Client: The target is the crossover junction endodeoxyribonuclease RuvC from Chlorobium phaeovibrioides: MVVLGIDPGSLATGYGVVSGDGRESFRALSCGLIRLHPRKSHAVRVGEIYRELSELIGELKPDRVAIETAFVGKNVQSALKLGQVRGAIMALSFNSGVPIFEYAPREVKSAVTGRGGAAKEQVAFMVASMLSLSSVPKPFDVTDALGVALCDLLRCGGGQKERQTDMKGSGGGLCGWGDFVRASPDRVL

The starting nanobody, numbered sequentially along its chain, is: QVQLQESGGGLVQPGGSLRLSCAASGFTFKFFMLSWVRQAPGEGREWVSDIFANGDLIFYADSVKGRFTIARDNVKNTLYLLMDSLKSDDTAVYYCARPNIRGSGSGGPHYHWGQGTQVTVSS

A model of the two together, with the target as the first chain:
């Protein structure tokens, strides 16, 4: 399964493309930033984000798009611009025939670290470890995009508790350090 | 069809330098993470370095950190590995690699890679 994770922004949009079976074998296929010239109009920036992600979708053909749920901050102008970027991404996903899924920040943190209240640095460390990266990716916009893609993979491939008896009652899926240690393969090809 | 062709290997003395190149075709180069991997005689493959799409995100194995530099030219569709301060332990066949999106590539279930280029550091 291939998931495109997006961390939308009006000046820089992070993206990460991850493949995996939804359990333990995760690989980053692509990640980066779509940096936009600050002097261009917002409409032009939205169009460039749409165009770049459209090319990415055409080449990597993800099965799903994953994006974080937006929360309105105190700055109405920034919230509106971000909403327009998110709207363009949603329209792109629809036009590409790729389903889009939204996750709250706590859902992403819980899926990746086992803790919904985890610090940003803890999330970034777990993302790097799950993808077998030798160091934490920077900037955090890229890490956040990879994190939401991993969250979607874990939820889609999520283990089901066997309906019959397992004494612990633990389902599949990544649920903490124990599962992370087992799920962190070497970077051997 | 994905094609990766490594070149620039050779024989060098310890402390010497080499520049490896990988010419790529058959895919949109700028979108893919690319890697250097090496295989010493009688050993498994060892990951060396990764570089992501726009060149902003680069990783090295601890064994080569500070001595090797990975780079990419998205206009020429070429991946590079600049190797300095070479040691006898760096003797290996060096491959460039691109991850599979789906299915098996030329490098097995996870990657495409080329024929490789031999690097020999004589002690």
């Amino acid at each position: 399964m291939v998931v495109l994770g997006i961390d939308p922004g009006s000046l820089a949009t992070g993206y990460g493309v991850v493949s995996g079976d939804g359990r333990e074998s995760f690989r980053a296929l692509s990640c980066g930033l779509i940096r936009l010239h600050p002097r261009k109009s917002h409409a032009v920036r939205v169009g460039e984000i749409y165009r770049e992600l459209s090319e990415l979708i055409g080449e990597l053909k993800p099965d799903r798009v994953a994006i974080e749920t937006a929360f309105v901050g105190k700055n109405v102008q920034s919230a509106l611009k971000l909403g327009q970027v998110r709207g363009a991404i949603m329209a792109l996903s629809f036009n590409s025939g790729v389903p889009i899924f939204e996750y709250a920040p706590r859902e992403v943190k819980s899926a990746v670290t086992g803790r919904g209240g985890a610090a940003k640095e803890q999330v970034a460390f777990m993302v790097a470890s799950m993808l077998s990266l030798s160091s934490v990716p920077k900037p955090f916009d890229v890490t956040d995009a990879l994190g939401v893609a991993l969250c979607d993979l874990l939820r889609c491939g999520g283990g089901q508790k066997e309906r019959q008896t397992d004494m612990k009652g633990s389902g599949g899926g990544l649920c903490g350090w124990g599962d992370f240690v087992r799920a962190s393969p070497d970077r051997v090809l | 069809q994905v094609q990766l062709q490594e070149s620039g290997g050779g024989l060098v003395q310890p402390g010497g330098s080499l520049r490896l190149s990988c010419a790529a075709s058959g895919f949109t180069f700028k979108f893919f993470m690319l890697s250097w991997v090496r295989q010493a005689p009688g050993e498994g493959r060892e990951w060396v370095s990764d570089i992501f799409a726009n060149g902003d995100l680069i990783f090295y194995a601890d064994s080569v950190k500070g001595r090797f530099t990975i780079a990419r030219d998205n206009v020429k569709n070429t991946l590079y590995l600049l190797m300095d301060s070479l040691k006898s332990d760096d003797t290996a066949v060096y491959y460039c690699a691109r991850p599979n999106i789906r299915g098996s590539g030329s490098g097995g279930p996870h990657y495409h890679w080329g024929q490789g280029t031999q690097v020999t550091v004589s002690s």

Consultant: All structures and binding effects here are computed predictions, not measurements.

Client: The first trial edits the binder: L to M at position 34, F to D at 52 and N to G at 54. Only F52 makes substantial contact, against target A28, S30, C31 and L133.

Consultant: Predicted affinity is about unchanged, so the start remains the working design. D52 keeps only target C31, but new contacts elsewhere, including a backbone hydrogen bond from binder A53, may compensate.

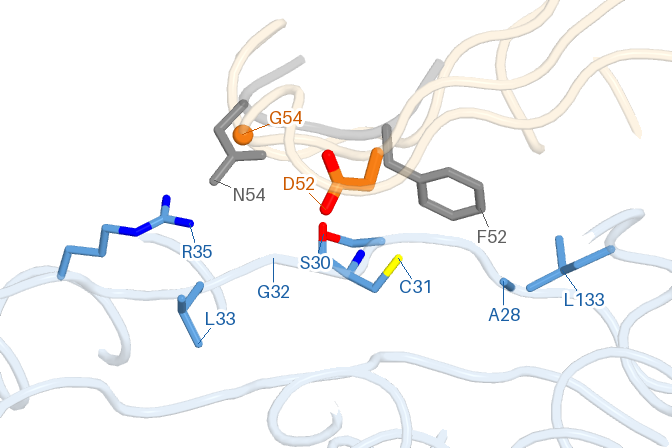
Edits at positions 52 and 54 near target C31 and L133, with old side chains gray, new ones orange and target residues blue. These views use one predicted model apiece and draw its polar contacts as dashes; only those that persist from model to model count as bonds in the text.

Client: What about F to G at position 27, T to K at 28 and F to R at 31? F27 grazes target E59, T28 hydrogen-bonds to it, and F31 lies against the target helix at E55, L56 and E59.

Consultant: Predicted affinity falls sharply. R31 gains salt bridges to target E52 and E55, but binder K30 loses its own, and K28 approaches the target's positive K61. Adding charge may disrupt an arrangement that already suits this acidic helix.

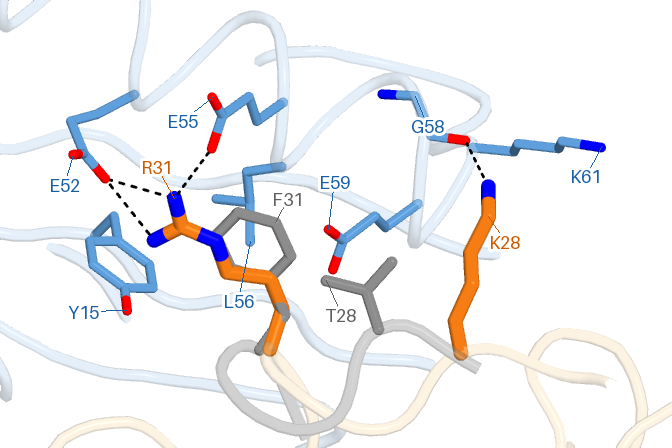
Edits to R31 and K28, with target E52, E55, E59 and K61.

Client: And S to P at position 104 with S to Y at 106? Neither serine has a lasting contact.

Consultant: The predicted effect is neutral. Y106 reaches target S25, F26 and R27 while binder H110 lets go of R27, possibly an even trade.

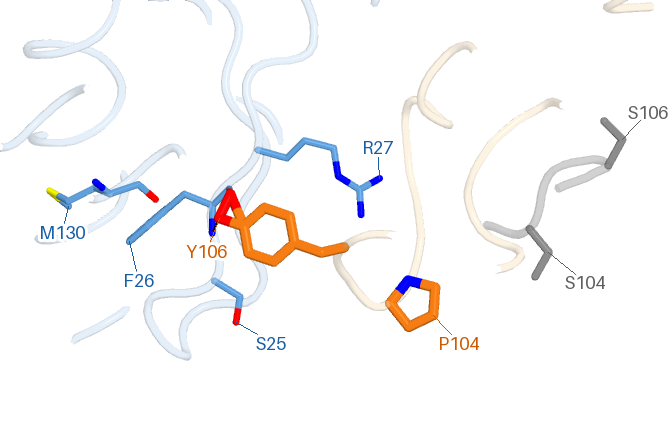
Edits to P104 and Y106 near target F26 and R27, with the old binder overlaid on the new pose.

Client: Next is P to I at position 99, I to E at 101 and H to W at 110. The originals touch target L29, L60 and R27, respectively.

Consultant: It scores far below the working design, with no reliable placement on the target. Losing proline's rigidity or putting a charge beside a leucine could be responsible.

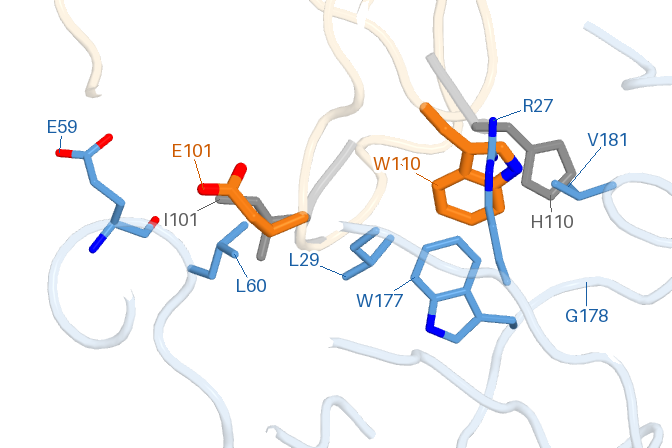
Edits to E101 and W110, with target R27, L29 and L60.

Client: Suppose we take M to K at position 33, D to W at 50, A to M at 53 and H to W at 110? M33 and H110 make backbone hydrogen bonds to target L29 and R27; the others hardly engage.

Consultant: It scores about level. Both bonds survive. W50 meets target L133 and M53 meets target Y15, but binder F59 loses its packing, perhaps cancelling the gains.

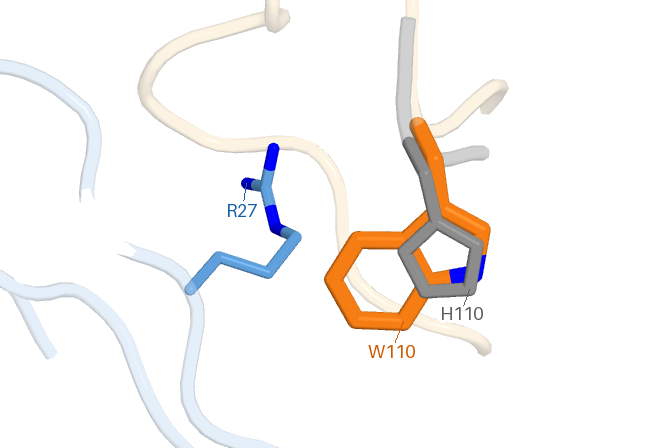
The edit to W110 beside target R27.

Client: How about D to I at position 50, L to M at 57 and F to L at 59? D50 has no steady partner, L57 rests on target P137, and F59 on target L133 and S135.

Consultant: The modelled interaction gets weaker. M57 finds other partners, including target V142, but position 59 loses target L133, and binder M33 loses its backbone bond to target L29. That lost pairing may outweigh the new packing.

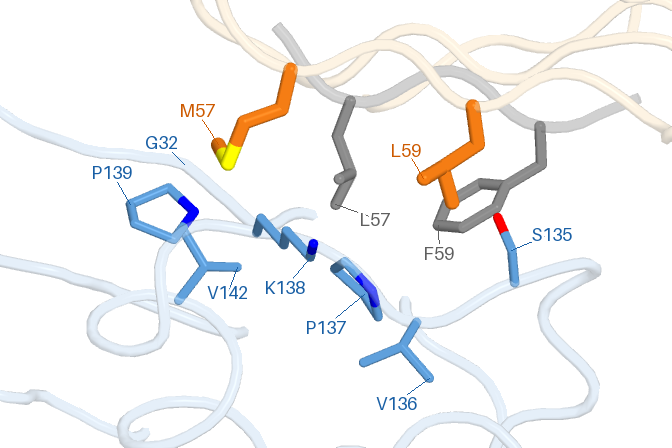
Edits to M57 and L59, with target S135, P137 and V142.

Client: What of L to I at position 57 and P to N at 99, which currently touch target P137 and L29, respectively?

Consultant: The predicted effect is strongly negative, and no dependable complex emerges. I suspect the less conservative edit, which puts a flexible, polar residue beside target L29, but it isn't isolated.

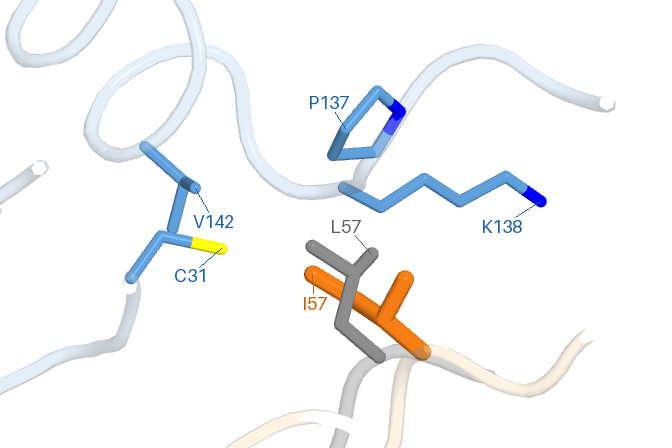
The edit to I57, with target P137 and V142.

Client: Now M to K at position 33 and H to S at 110. M33 pairs with the backbone of target L29, while H110 bonds to and leans on target R27.

Consultant: Predicted affinity rises substantially, and this becomes the working design. Both backbone bonds persist, and S110 drops the packing on target R27. The contacts don't explain the gain, and K33 also appeared in a neutral trial, so neither edit earns sole credit.

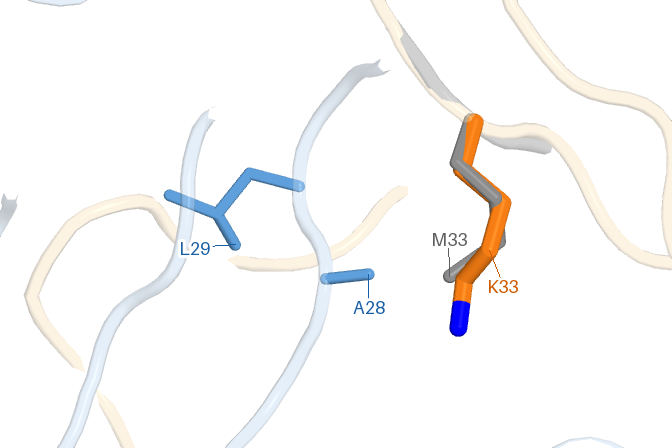
The edit to K33 beside target A28 and L29.

Client: And A to P at position 53 with S to Y at 106? A53 skims target Y15, S30 and C31; S106 is free.

Consultant: Predicted affinity holds steady, so neither is kept. P53 settles against target S30 and Y106 hydrogen-bonds to target M1, without evident benefit.

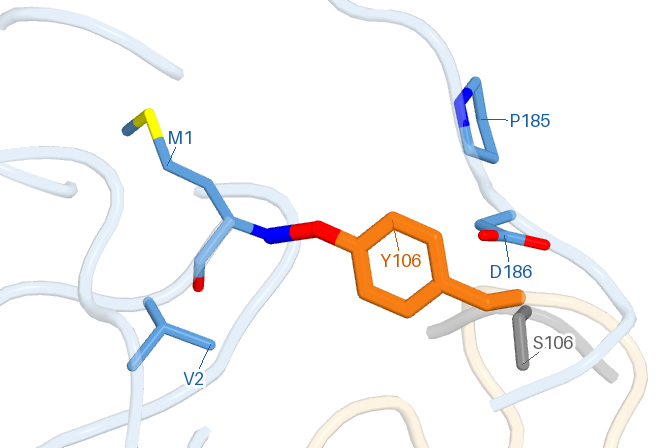
The edit to Y106, with target M1 and P185.

Client: What about F to H at position 31, L to I at 57 and S to Y at 106? F31 covers the target helix, L57 touches target P137 and V142, and S106 has no partner.

Consultant: It underperforms slightly in silico. H31 keeps the helix contacts, I57 trades target P137 for C31, and Y106 finds nothing steady. The small loss has no clear source.

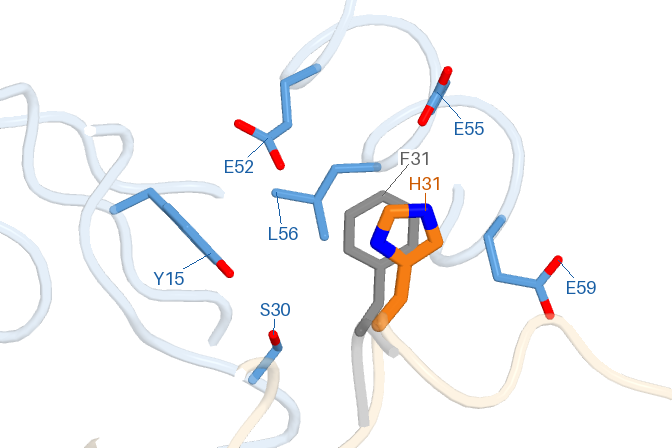
The edit to H31, with target E55, L56 and E59.

Client: Next come K to V at position 33, A to I at 53, G to Q at 103 and S to D at 104. K33 pairs with target L29; the rest only brush the target.

Consultant: The modelled interaction gets much weaker. Yet V33, I53 and Q103 all add packing along the target strand from R27 to C31, while binder F52 loses target S30. Extra bulk may crowd this strand.

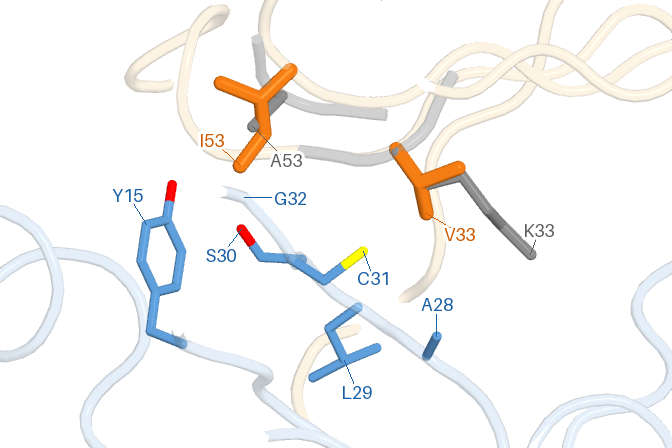
Edits to I53 and V33, with target Y15, L29, S30 and C31.

Client: How do F to Y at position 32, A to P at 53 and I to P at 101 fare? F32 touches target E59 and L60, A53 skims the strand, and I101 touches target L29 and L60.

Consultant: They outperform the working design in silico and are carried forward. Y32 adds a hydrogen bond to target E59, P53 meets target S30, and P101 retains target L29. Binder K33 also bonds to target A28's backbone. The hydroxyl and stiffer loops plausibly help, though their shares are unknown.

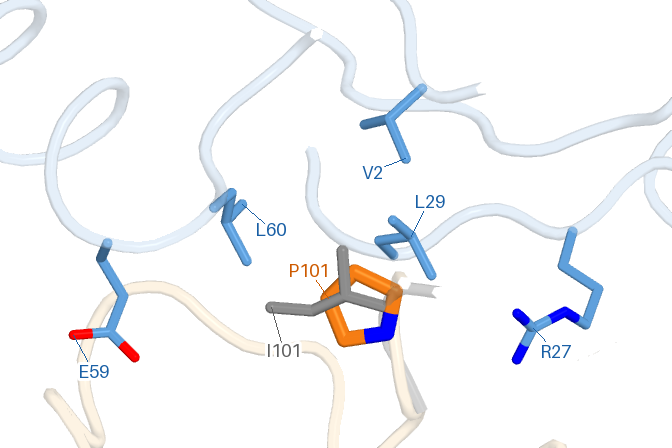
The edit to P101, with target L29 and L60.

Client: Consider F to H at position 31 and G to I at 103. F31 now also reaches target E52, and G103 grazes target R27.

Consultant: Predicted affinity falls. I103 rests against target R27, but H31 misses target E52 and binder T28 loses its backbone bond to target E59, suggesting a looser hold on the helix.

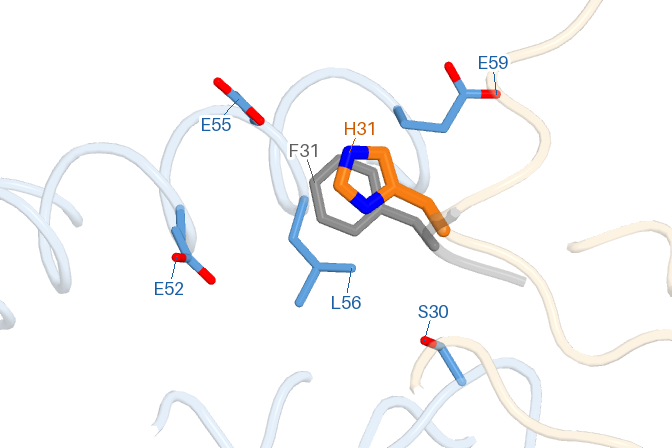
The edit to H31, with target E52, E55 and E59.

Client: And F to W at position 27, K to Y at 30, L to A at 57 and P to W at 99? On the target, F27 brushes E59, K30 forms salt bridges with E52 and E55, L57 touches P137 and V142, and P99 touches L29.

Consultant: This underperforms badly in silico, leaving no trustworthy structure. Removing the salt bridges and replacing the proline are both plausible causes.

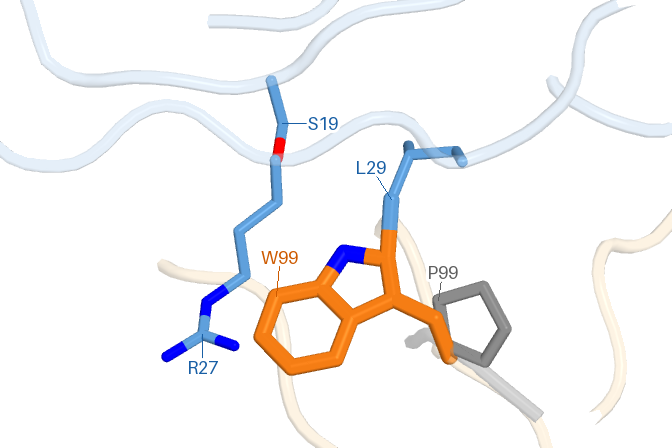
The edit to W99, with target R27 and L29.

Client: What about F to N at position 27, F to Q at 31, P to F at 99 and Y to E at 111? F31 and P99 sit on the target's helix and L29; F27 and Y111 make only glancing contact.

Consultant: Predicted affinity falls steeply. E111 gains a salt bridge to target R27, but Q31 loses target E52 and E55, and binder T28 loses target E59 entirely. The helix losses probably dominate.

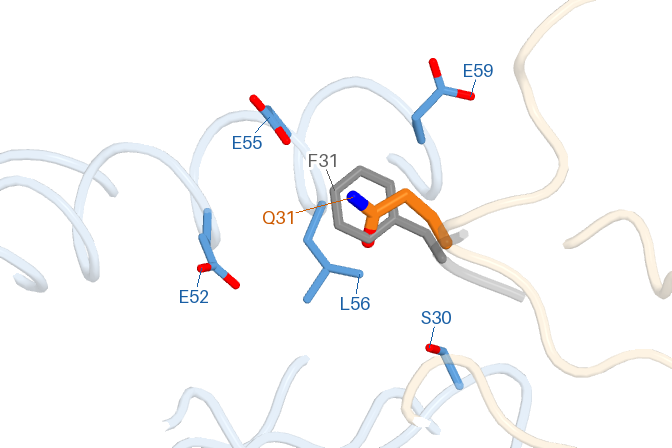
The edit to Q31, with target E52, E55 and L56.

Client: Then F to H at position 31, Y to F at 32, F to M at 52 and L to I at 57? The first two contact the target helix, F52 its strand and L133, and L57 its P137 and V142.

Consultant: The modelled interaction is about as strong, and the working design stands. F32 lacks the hydrogen bond to target E59 and M52 covers less, but new contacts from binder N54 and F59 may make up for that.

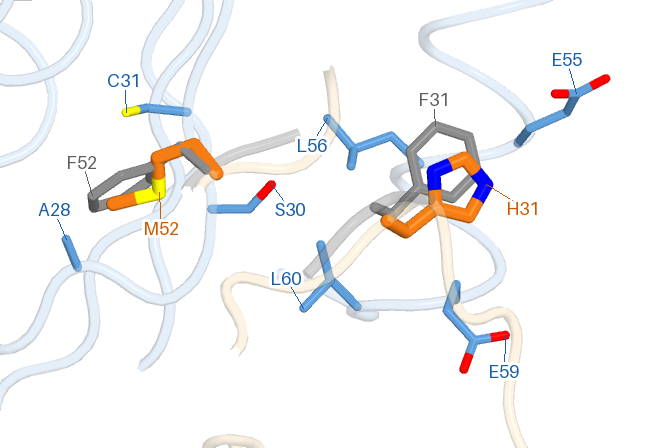
Edits to H31 and M52, with target S30, C31, E55 and E59.

Client: Take F to E at position 31, F to T at 59 and S to D at 110. F31 lies on the target helix, F59 touches target L133 and S135, and S110 bonds to target R27.

Consultant: It scores far below the working design, and its position on the target is uncertain. Glutamate facing an acidic helix is likely repelled, and two aromatic surfaces disappear as well.

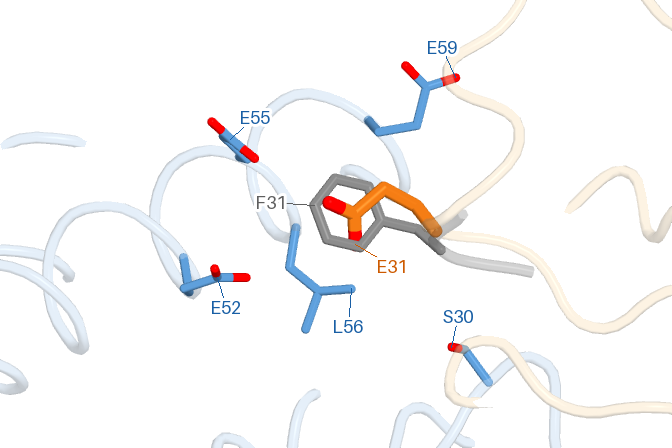
The edit to E31, with target E52, E55 and E59.

Client: How about N to G at position 54, L to I at 57, S to P at 104 and S to Y at 106? L57 touches target P137 and V142; the others make little or no contact.

Consultant: The predicted effect is positive, and all four join the working design. I57 keeps target V142, while binder F59 picks up target P137. The other three scarcely engage, so loop shape may matter. Each edit appeared earlier without a gain, which points to the combination.

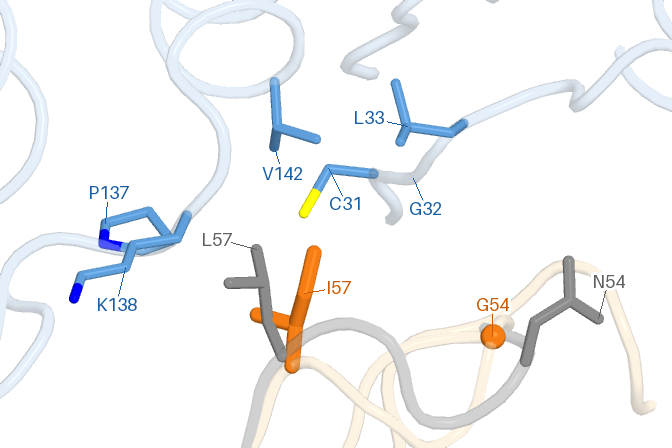
Edits to I57 and G54, with target L33, P137 and V142.

Client: And Y to V at position 32, P to Q at 53, F to W at 59 and R to T at 102? On the target, Y32 contacts E59 and L60, P53 skims the strand, F59 covers the L133 loop, and R102 forms a salt bridge with D63.

Consultant: The modelled interaction gets far weaker, with no credible arrangement to inspect. Losing the tyrosine's contacts and the salt bridge could each contribute.

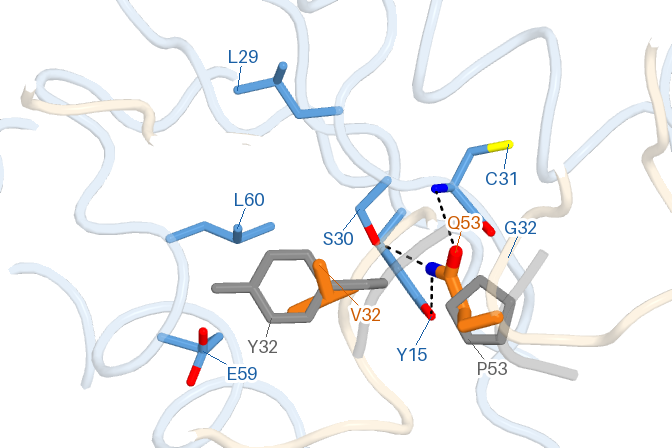
Edits to Q53 and V32, with target S30, E59 and L60.

Client: Which design comes out best overall?

Consultant: The one carrying Y32, K33, P53, G54, I57, P101, P104, Y106 and S110. It scores far above the start, with a confidently predicted interface: QVQLQESGGGLVQPGGSLRLSCAASGFTFKFYKLSWVRQAPGEGREWVSDIFPGGDIIFYADSVKGRFTIARDNVKNTLYLLMDSLKSDDTAVYYCARPNPRGPGYGGPSYHWGQGTQVTVSS

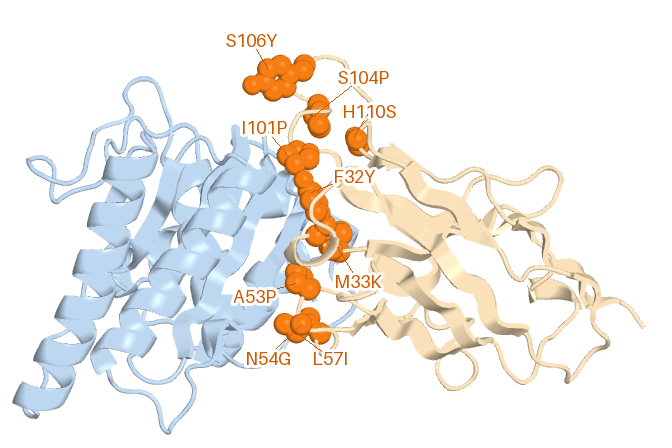
The final complex, with the target pale blue, the binder pale orange and side chains that differ from the start as orange spheres.

Client: So what does this target want from a binder?

Consultant: At the target's acidic helix, the predictions favor binder T28 for hydrogen bonds, K30 for a salt bridge, and aromatic rings at 31 and 32. Along the target strand around L29, they favor backbone bonds from binder 31, 33, 100 and 110, with compact prolines at 99 and 101. K33 together with a small S110 gives the largest predicted gain.

Around that core, binder D56 and R102 pair with target R35 and D63, while hydrophobic I57 and F59 cover target V142 and the L133 loop. Binder F52 lies on the strand but appears more tolerant of change.

The predictions argue against charge at binder position 31, added bulk at several points along the strand, and replacing P99. Every trial replacing that proline fares far worse, though always alongside other edits. Preserving the helix contacts and backbone pairing looks more useful than simply adding contacts.